Scientist: The target is the Toprim domain of recombination protein RecR from Shewanella loihica: DLICVVETPADVLAIEAGGHFSGRYFVLLGHLSPLDGVGPDELGLSLLETHLASGEVSELILATNPTVEGDATAHFIADMAKQHEVNVSRIAHGVP

The starting binder is an antibody Fv: VH: QVQLQQSGPRLVRPSQTLSLTCAISGDSVSKSYLGSSWIRQSPSRGLEWLGRTRLSLTWYNDYAVSVKSRITVNPDTSRNQFTLQLNSVTPEDTALYYCARETFLGLEGVPAYWGQGTLVTVSS VL: QSALTQPASVSGSPGQSITISCTGTSSDVGGLNRISWYQQHPDKAPKVLLYDVSKRPSGVSSRFSGSKSGNTASLTISGLQAEDQADYHCSSKASSGTWVFGGGTKLTVL

Modelled complex:
């Protein structure tokens, strides 16, 4: 029901250490980067979109890094989630 | 370098369908999550976004409310093009029509590459 | 009748700074909405100057800067040059996934 989107596996460990999250994770292994040629397909966002379209996700938490690239990635995913009527929130990485 | 080449008639009679074509070079119309849009400009309304098509799980279209009942934007992947069809035109549809292609300049959906424009006149 | 309000015209002298405003509502400018600015010279297509309120694409001069406060976004052009004389348009992506534009501002460099 609840998916948290993070950039790296280390981010999962940081959030788990806080002890407040009981949902699932989607690990991007990166971020959108036009200069590096990393678009939505390279990040696996089509797989995330299949989850959003399934109707089983009630909320999506965007926990990408607070960087220019992390914020751009979060905004892209937020627009994708709105297309599928999934509630979205944005949190700072690692903050309980 | 992404370039857009427009083609189509410059004069259309009232009640007919306005059809325009935009050819893309330097990028693929089917590159996922990047939209292809039509935008028009007139002295009375300024710039007016009309609609777009884009590929994600399937091809999705978004249309402005003002034209939603009359507009279709379609990709043509075999020719690397996309088209505008605007049905039942009136003289109020006279405008300079642009096609535009998105890029990841921040929010996806920023129309960054534009065609040169086609002035379409709707009159008898 | 545009969704976003811009002044119809502004003017300034070479070397001066000017600011063009773009005012809407909390649903189209305020909140989390992202604002883009376009420059359009006569008989040319619009060109992106700024995106995400204040970010410049590669090749756009640092003389162009942007900000947002409340329901108003602003484009500032410092060190005005004759080549800056053009129309300037703001835009926002609306919550419905559509784009809206301001009415445009004609900048005259005196």
């Amino acid at each position: 029901d609840l998916i948290c989107v993070v950039e790296t596996p280390a981010d999962v460990l940081a959030i788990e250490a806080g002890g407040h999250f009981s949902g699932r994770y989607f690990v991007l292994l990166g971020h959108l980067s036009p200069l590096d040629g990393v678009g939505p397909d390279e990040l696996g966002l089509s797989l995330l979109e299949t989850h959003l379209a399934s109707g089983e996700v009630s909320e999506l938490i965007l926990a990408t890094n607070p960087t220019v690239e992390g914020d751009a990635t979060a905004h892209f995913i937020a627009d994708m989630a709105k297309q599928h009527e999934v509630n979205v929130s944005r949190i700072a990485h690692g903050v309980p | 370098q992404v370039q857009l080449q427009q083609s189509g008639p410059r004069l259309v009679r009232p009640s007919q369908t306005l059809s325009l074509t935009c050819a893309i070079s330097g990028d693929s119309v089917s590159k996922s999550y990047l939209g292809s849009s039509w935008i028009r400009q007139s002295p009375s309304r300024g710039l007016e976004w009309l609609g777009r098509t884009r590929l994600s799980l399937t091809w999705y279209n978004d249309y402005a409310v003002s034209v939603k009942s009359r507009i279709t934007v379609n990709p043509d992947t075999s020719r690397n093009q996309f088209t505008l069809q605007l049905n039942s035109v009136t003289p109020e549809d006279t405008a300079l029509y642009y096609c535009a292609r998105e890029t990841f300049l921040g929010l996806e959906g920023v129309p960054a590459y534009w065609g040169q424009g086609t002035l379409v006149t709707v009159s008898s | 009748q545009s969704a976003l309000t811009q002044p119809a015209s502004v003017s300034g002298s070479p070397g001066q700074s000017i600011t063009i405003s773009c005012t809407g509502t909390s649903s189209d400018v305020g909140g989390l909405n992202r604002i883009s600015w376009y420059q359009q010279h006569p008989d040319k297509a619009p060109k992106v100057l700024l995106y995400d309120v204040s970010k410049r694409p590669s090749g756009v001069s640092s003389r162009f800067s942007g900000s947002k406060s409340g329901n108003t976004a602003s484009l500032t052009i410092s060190g005005l040059q004759a080549e800056d004389q053009a129309d300037y348009h703001c835009s926002s992506k609306a919550s419905s996934g559509t784009w809206v534009f301001g009415g445009g501002t004609k900048l005259t460099v005196l």

What does the site look like?

Colleague: It is mostly helical. Target residues P40, L45, F76 and M80 offer a hydrophobic patch, with polar partners at D41, S46, E49, D79, K82 and Q83, and the site extends across V68, A72 and H75. All structures and binding effects here are predictions from computer-modelled interfaces, not measurements. Binder residues carry VH or VL, unprefixed ones belong to the target, and numbering is sequential along each chain.

Scientist: Should VH G106→S be considered a downgrade from the start?

Colleague: No, it is predicted to be essentially a lateral move. This adds a small hydroxyl side chain to CDR-H3, but neither version settles reliably on the target, so there are no contacts to interpret. The starting sequence remains the working design.

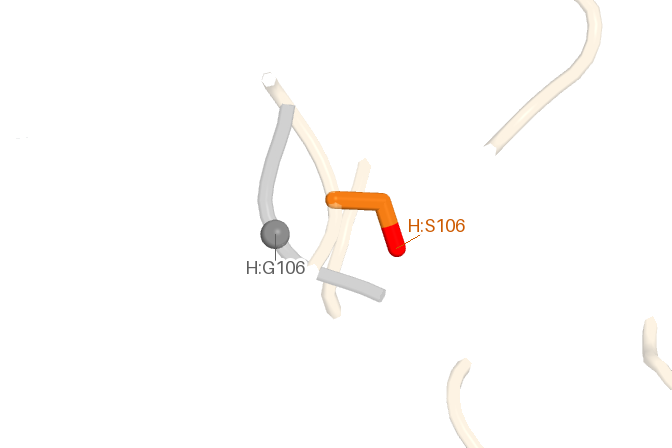
VH G106→S, with the old binder overlaid on the new pose and no target residue near enough to draw; close-ups show old side chains gray, new ones orange and target residues blue. The close-ups each come from a single predicted structure, whose polar contacts are dashed; only those that persist from model to model count as bonds in the text.

Scientist: For binding, is VH Y33→W/VH Y60→F an upgrade or a downgrade?

Colleague: A predicted upgrade, and it becomes the working design. A credible pose now appears. In CDR-H1, VH W33 lies against P40, L45, F76 and M80 and hydrogen-bonds to D41, while VH F60 in CDR-H2 rests on Q83 and H84. Tryptophan plausibly suits this patch because it combines a broad nonpolar face with a hydrogen-bond donor, though the substitutions arrive together and neither can take sole credit.

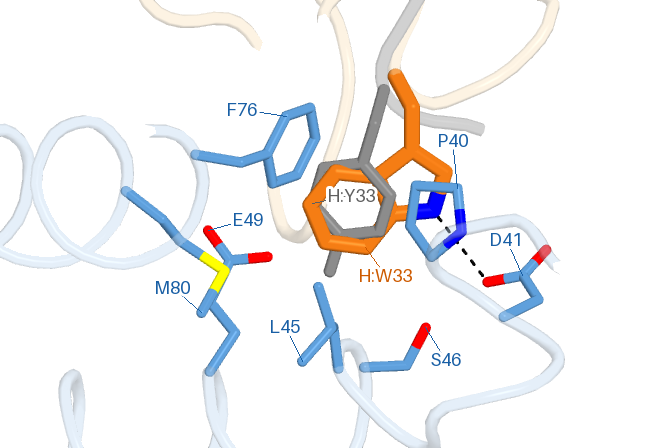
VH Y33→W with target P40, D41, L45, F76 and M80.

Scientist: Consider VH S32→K. Does it raise, lower or preserve binding?

Colleague: It raises predicted binding, and the lysine is carried forward. The CDR-H1 serine has no consistent partner, whereas VH K32 forms a salt bridge with D41 and a hydrogen bond to S46. A long, positive side chain apparently reaches an acidic edge that serine cannot.

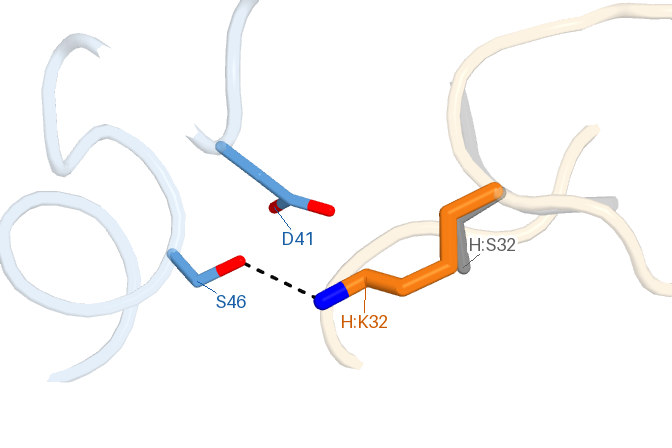
VH S32→K with target D41 and S46.

Scientist: Would VH K32→N/VH R54→H outcompete the working design?

Colleague: No, it is expected to lose by a wide margin. Shorter, neutral VH N32 gives up the links to D41 and S46. In CDR-H2, VH R54 only grazes F76 and Q83, and the histidine replacing it hydrogen-bonds to Q83. VH W33 and VH L107 gain some packing too. Losing the lysine is a likely cost, but the histidine, which also removes positive charge, may share the blame.

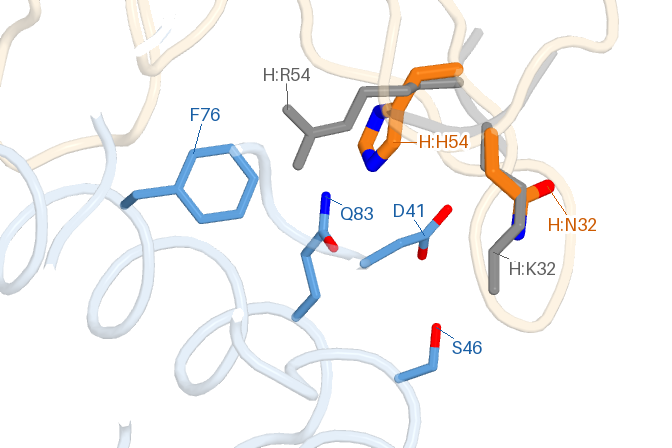
VH K32→N/VH R54→H with target D41, S46, F76 and Q83.

Scientist: Would VH S56→N/VL L32→N/VL S95→H/VL S96→W make the binder better?

Colleague: Probably not; the prediction is far worse, with no dependable pose. In the working design, VH S56 in CDR-H2 hydrogen-bonds to E49. VL L32 in CDR-L1 has no stable contact, and VL S95 and VL S96 in CDR-L3 just brush D79 and K82, respectively. Asparagine may fit poorly where a compact hydroxyl meets E49, but the VL substitutions could also matter.

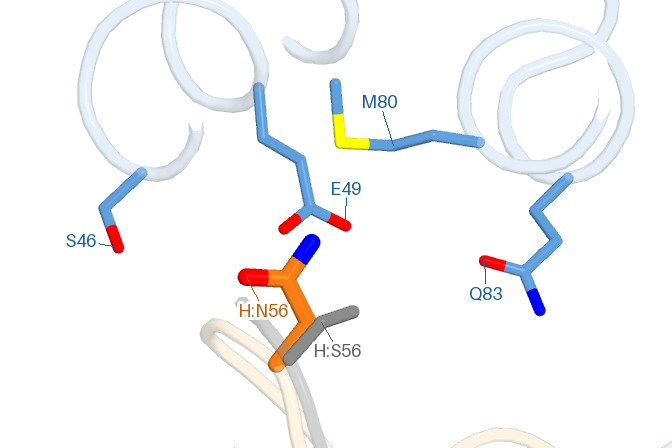
VH S56→N, overlaid on the earlier pose, with target S46, E49, M80 and Q83.

Scientist: Should VH F60→R/VH L107→F count as a downgrade?

Colleague: Yes, a predicted downgrade. Arginine at VH 60 stays against Q83 and hydrogen-bonds to its backbone, but loses H84. In CDR-H3, VH L107 touches A72, while phenylalanine also reaches target L32, P34, V68 and E69. A wider footprint therefore need not mean a better design. Perhaps the lost ring at VH 60 outweighs it, though the two effects are not separated.

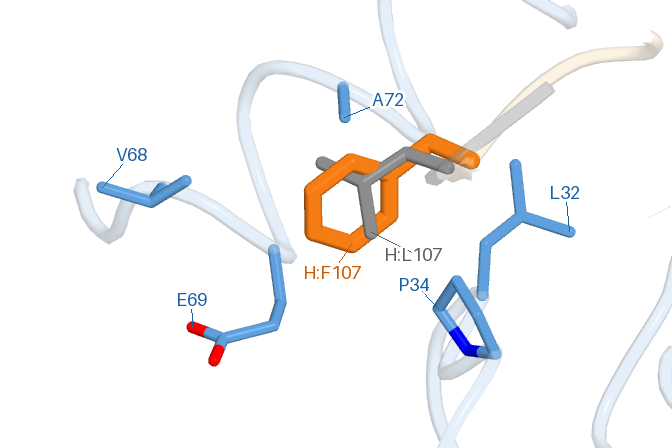
VH L107→F with target L32, P34, V68, E69 and A72.

Scientist: Is VH W33→N/VH S56→N an upgrade or a downgrade?

Colleague: A large computed downgrade, and the binder's placement becomes uncertain. Asparagine is probably too small and polar to replace tryptophan across P40, L45, F76 and M80. The mutant also changes the residues that hydrogen-bond to D41 and E49, so either position could contribute.

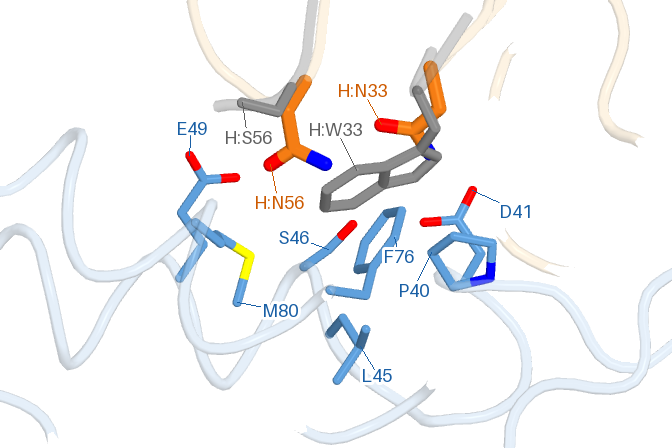
VH W33→N/VH S56→N, overlaid on the earlier pose, with target P40, D41, L45, E49, F76 and M80.

Scientist: Take VH S56→N/VL G31→S/VL S96→M/VL G97→L. Does it raise, lower or preserve binding?

Colleague: It sharply lowers predicted binding and leaves no trustworthy pose. Beforehand, VL G31 has no lasting contact, while VL S96 and VL G97 only skim K82 and D79. Suspicion again falls on disturbing the bond from VH S56 to E49, although replacing glycines can reshape loops even where they make little contact.

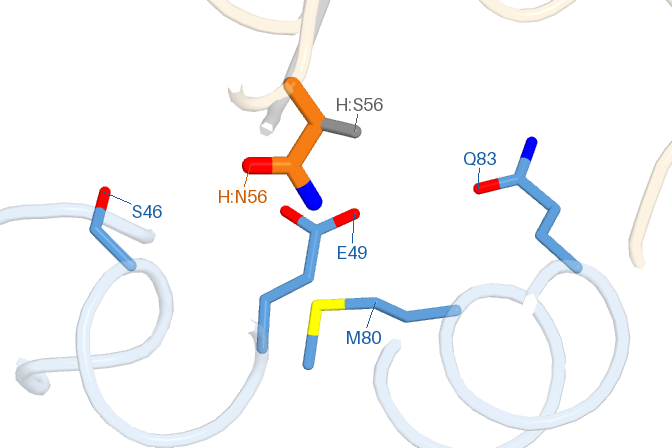
VH S56→N, superimposed on the earlier pose, beside target S46, E49, M80 and Q83.

Scientist: Would VH T103→G outcompete the working design?

Colleague: No, it is predicted to lose. Neither residue at this CDR-H3 position steadily engages the target, and the mutant even gains interactions elsewhere, including a salt bridge from VH R52 to D79. The contacts do not explain the result. Glycine might simply make the loop too flexible.

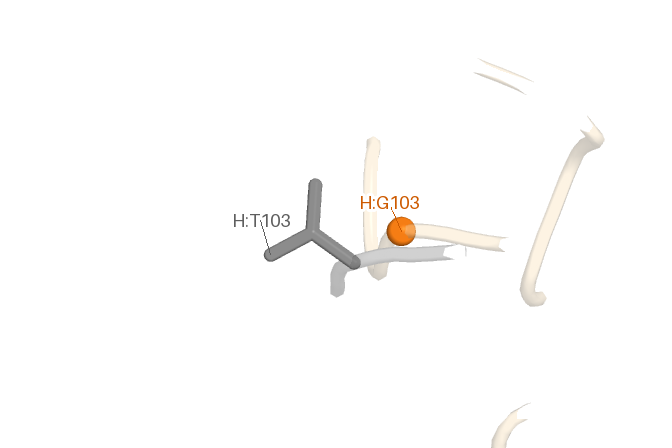
VH T103→G, with no target residue near enough to draw.

Scientist: Would VH L57→V/VL S95→D improve the binder?

Colleague: Probably not; it looks worse in the model. Valine keeps this CDR-H2 position's backbone hydrogen bond and packing with E49, but lacks leucine's contact with T50. At VL 95, a faint contact with D79 gives way to one with H75. New salt bridges from VH R52 and VH R54 to D79 do not rescue it. The shorter side chain or the added negative charge on approaching an acidic surface could be responsible.

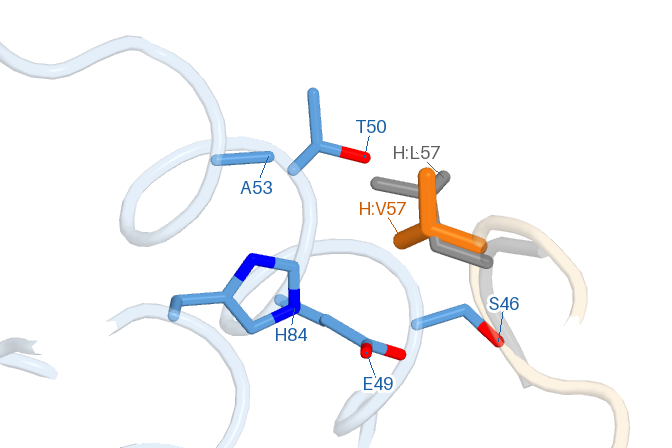
VH L57→V with target S46, E49, T50, A53 and H84.

Scientist: Should we regard VH W33→R/VH R54→H/VH S56→Y/VL N33→Y as a downgrade?

Colleague: Yes, a large one by prediction, with no convincing pose. Arginine puts a charge where tryptophan covers the hydrophobic patch, and tyrosine puts a bulky ring where serine meets E49. Both are plausible causes. VH R54 has only glancing contacts beforehand and VL N33 no steady ones, but their substitutions cannot be cleared.

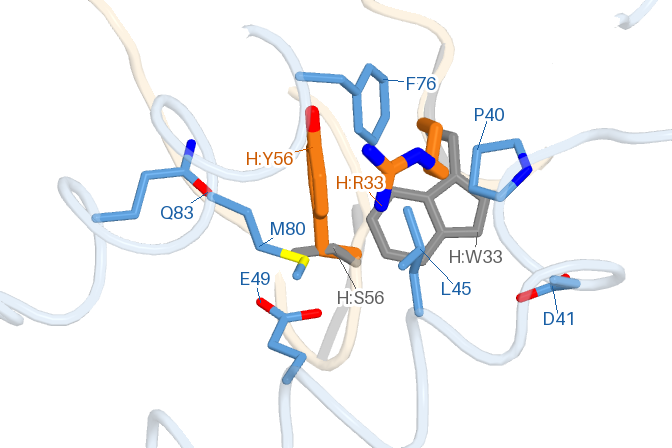
VH W33→R/VH S56→Y, overlaid on the earlier pose, with target P40, D41, L45, E49, F76, M80 and Q83.

Scientist: Is VL S96→N an upgrade or a downgrade?

Colleague: Neither; it is a predicted sideways move, so serine stays. A light touch on K82 becomes a backbone hydrogen bond. Such a bond may bring little net benefit if it merely replaces one to water.

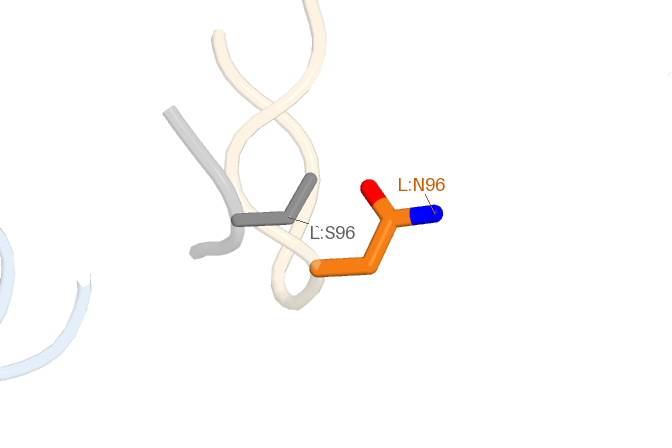
VL S96→N, with the old binder overlaid on the new pose and no target residue near enough to draw.

Scientist: Consider VH L57→V/VL Y51→A. Does binding rise, fall or hold?

Colleague: It is computed to fall. Valine again keeps E49 and loses T50, which suggests that leucine's extra reach is useful. Framework position VL 51 has no regular target contact either way, but removing its ring could unsettle nearby loops, so the valine's role remains an inference.

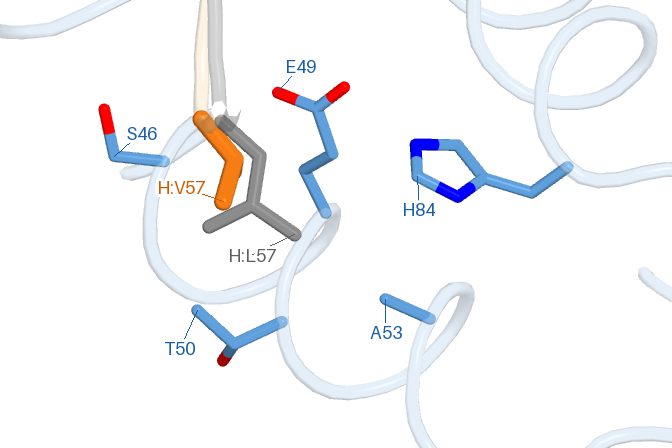
VH L57→V beside target S46, E49, T50, A53 and H84.

Scientist: Would VH F104→G/VL K93→Y/VL T98→K/VL W99→Y outcompete the working design?

Colleague: Yes, the prediction is that it would, and all four substitutions are kept. In CDR-H3, VH F104 sits against P34 and P40, whereas glycine hardly reaches P34. In CDR-L3, tyrosine at VL 93 leans on H75, replacing lysine's marginal contact with D79. VL K98 comes near K82, a potentially repulsive pairing, and VL 99 remains without a steady partner.

The pose also shifts. VH R52 gains a salt bridge to D79, VH R54 settles against F76, and VH S56 hydrogen-bonds to Q83. Meanwhile VH K32 loses its salt bridge to D41, and VH F60 leaves H84. The benefit may come from this reseating, which cannot be traced to one substitution.

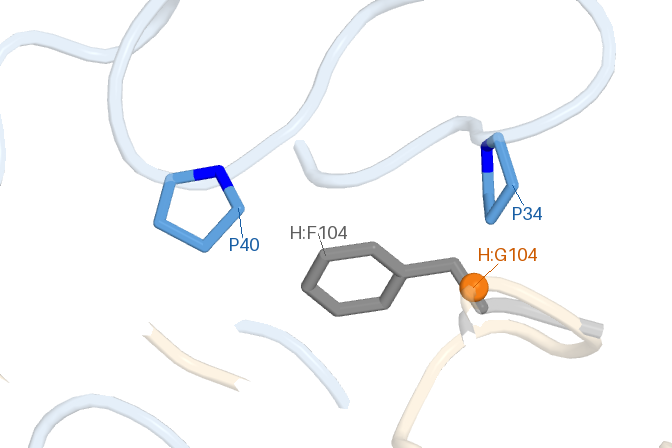
VH F104→G with target P34 and P40.

Scientist: Would VH F60→L make the binder better?

Colleague: Probably not; predicted binding is weaker. Phenylalanine now spans K82 and Q83, while leucine keeps only Q83. Hydrogen bonds from VH S56 and VH T58 to Q83 also disappear, although VH L57 picks up T50. This lone substitution suggests that the flat ring both covers the target and helps position CDR-H2.

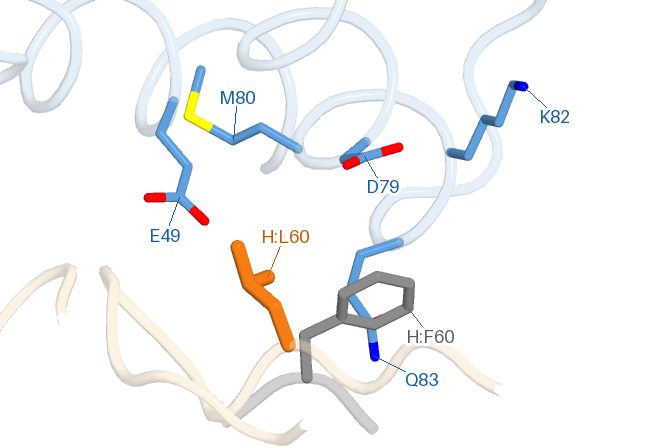
VH F60→L with target E49, D79, M80, K82 and Q83.

Scientist: Should VH F60→R/VH E108→G be considered a downgrade?

Colleague: Yes, a steep predicted downgrade. Arginine contacts Q83 and hydrogen-bonds to its backbone but gives up K82. Glycine removes the CDR-H3 glutamate's packing against A72 and H75 and its hydrogen bond to H75. Elsewhere, VH W33 loses packing with D41, VH R54 with F76, and VH S56 its bond to Q83, despite gains at VH L107 and VL L32. Both substitutions probably cost something, in unknown shares.

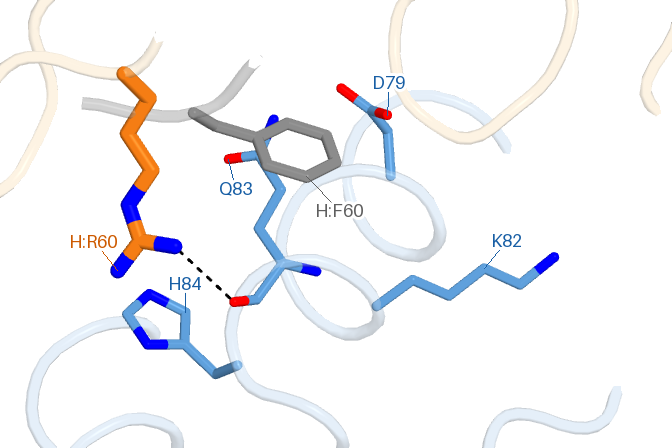
VH F60→R with target D79, K82, Q83 and H84.

Scientist: Which design comes out best overall?

Colleague: The one carrying VH S32→K/VH Y33→W/VH Y60→F/VH F104→G/VL K93→Y/VL T98→K/VL W99→Y. Its modelled interface is confident, and it is predicted to bind far better than the start: VH: QVQLQQSGPRLVRPSQTLSLTCAISGDSVSKKWLGSSWIRQSPSRGLEWLGRTRLSLTWFNDYAVSVKSRITVNPDTSRNQFTLQLNSVTPEDTALYYCARETGLGLEGVPAYWGQGTLVTVSS VL: QSALTQPASVSGSPGQSITISCTGTSSDVGGLNRISWYQQHPDKAPKVLLYDVSKRPSGVSSRFSGSKSGNTASLTISGLQAEDQADYHCSSYASSGKYVFGGGTKLTVL

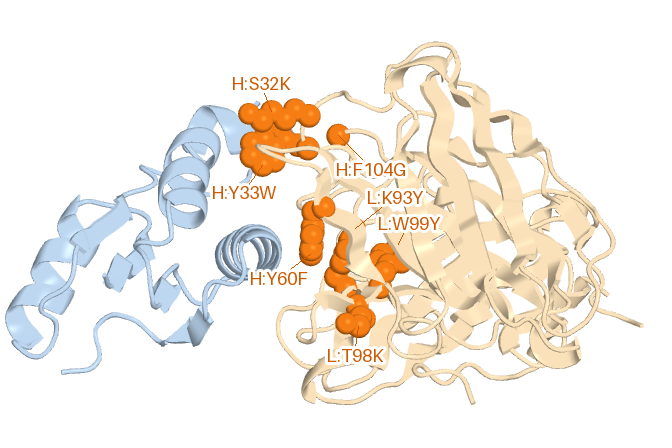
The final complex, with the target pale blue, the binder pale orange and side chains that differ from the start as orange spheres.

Scientist: So what does this target want from a binder?

Colleague: The predictions favor a large aromatic with a hydrogen-bond donor at VH 33, covering P40, L45, F76 and M80 and bonding to D41. Beside it, they favor lysine at VH 32, reaching S46. Along CDR-H2, the preferred arrangement has arginine at VH 52 for D79, small hydroxyl residues at VH 56 and VH 58 around E49 and Q83, leucine at VH 57 against E49, and phenylalanine at VH 60 over K82 and Q83. On the other flank, VH L107 and VL L32 supply nonpolar contact around V68, VL R34 pairs with D71, and VH E108 and VL Y93 hold H75.

Single substitutions support VH K32, VH F60 and VH T103; the rest relies on combined mutants or modelled contacts. The predictions argue against leucine at VH 60 and glycine at VH 103 and, less directly, against small polar or charged residues at VH 33, larger ones at VH 56, valine at VH 57, arginine at VH 60 and glycine at VH 108. They favor preserving these positions over trading them for extra contacts elsewhere.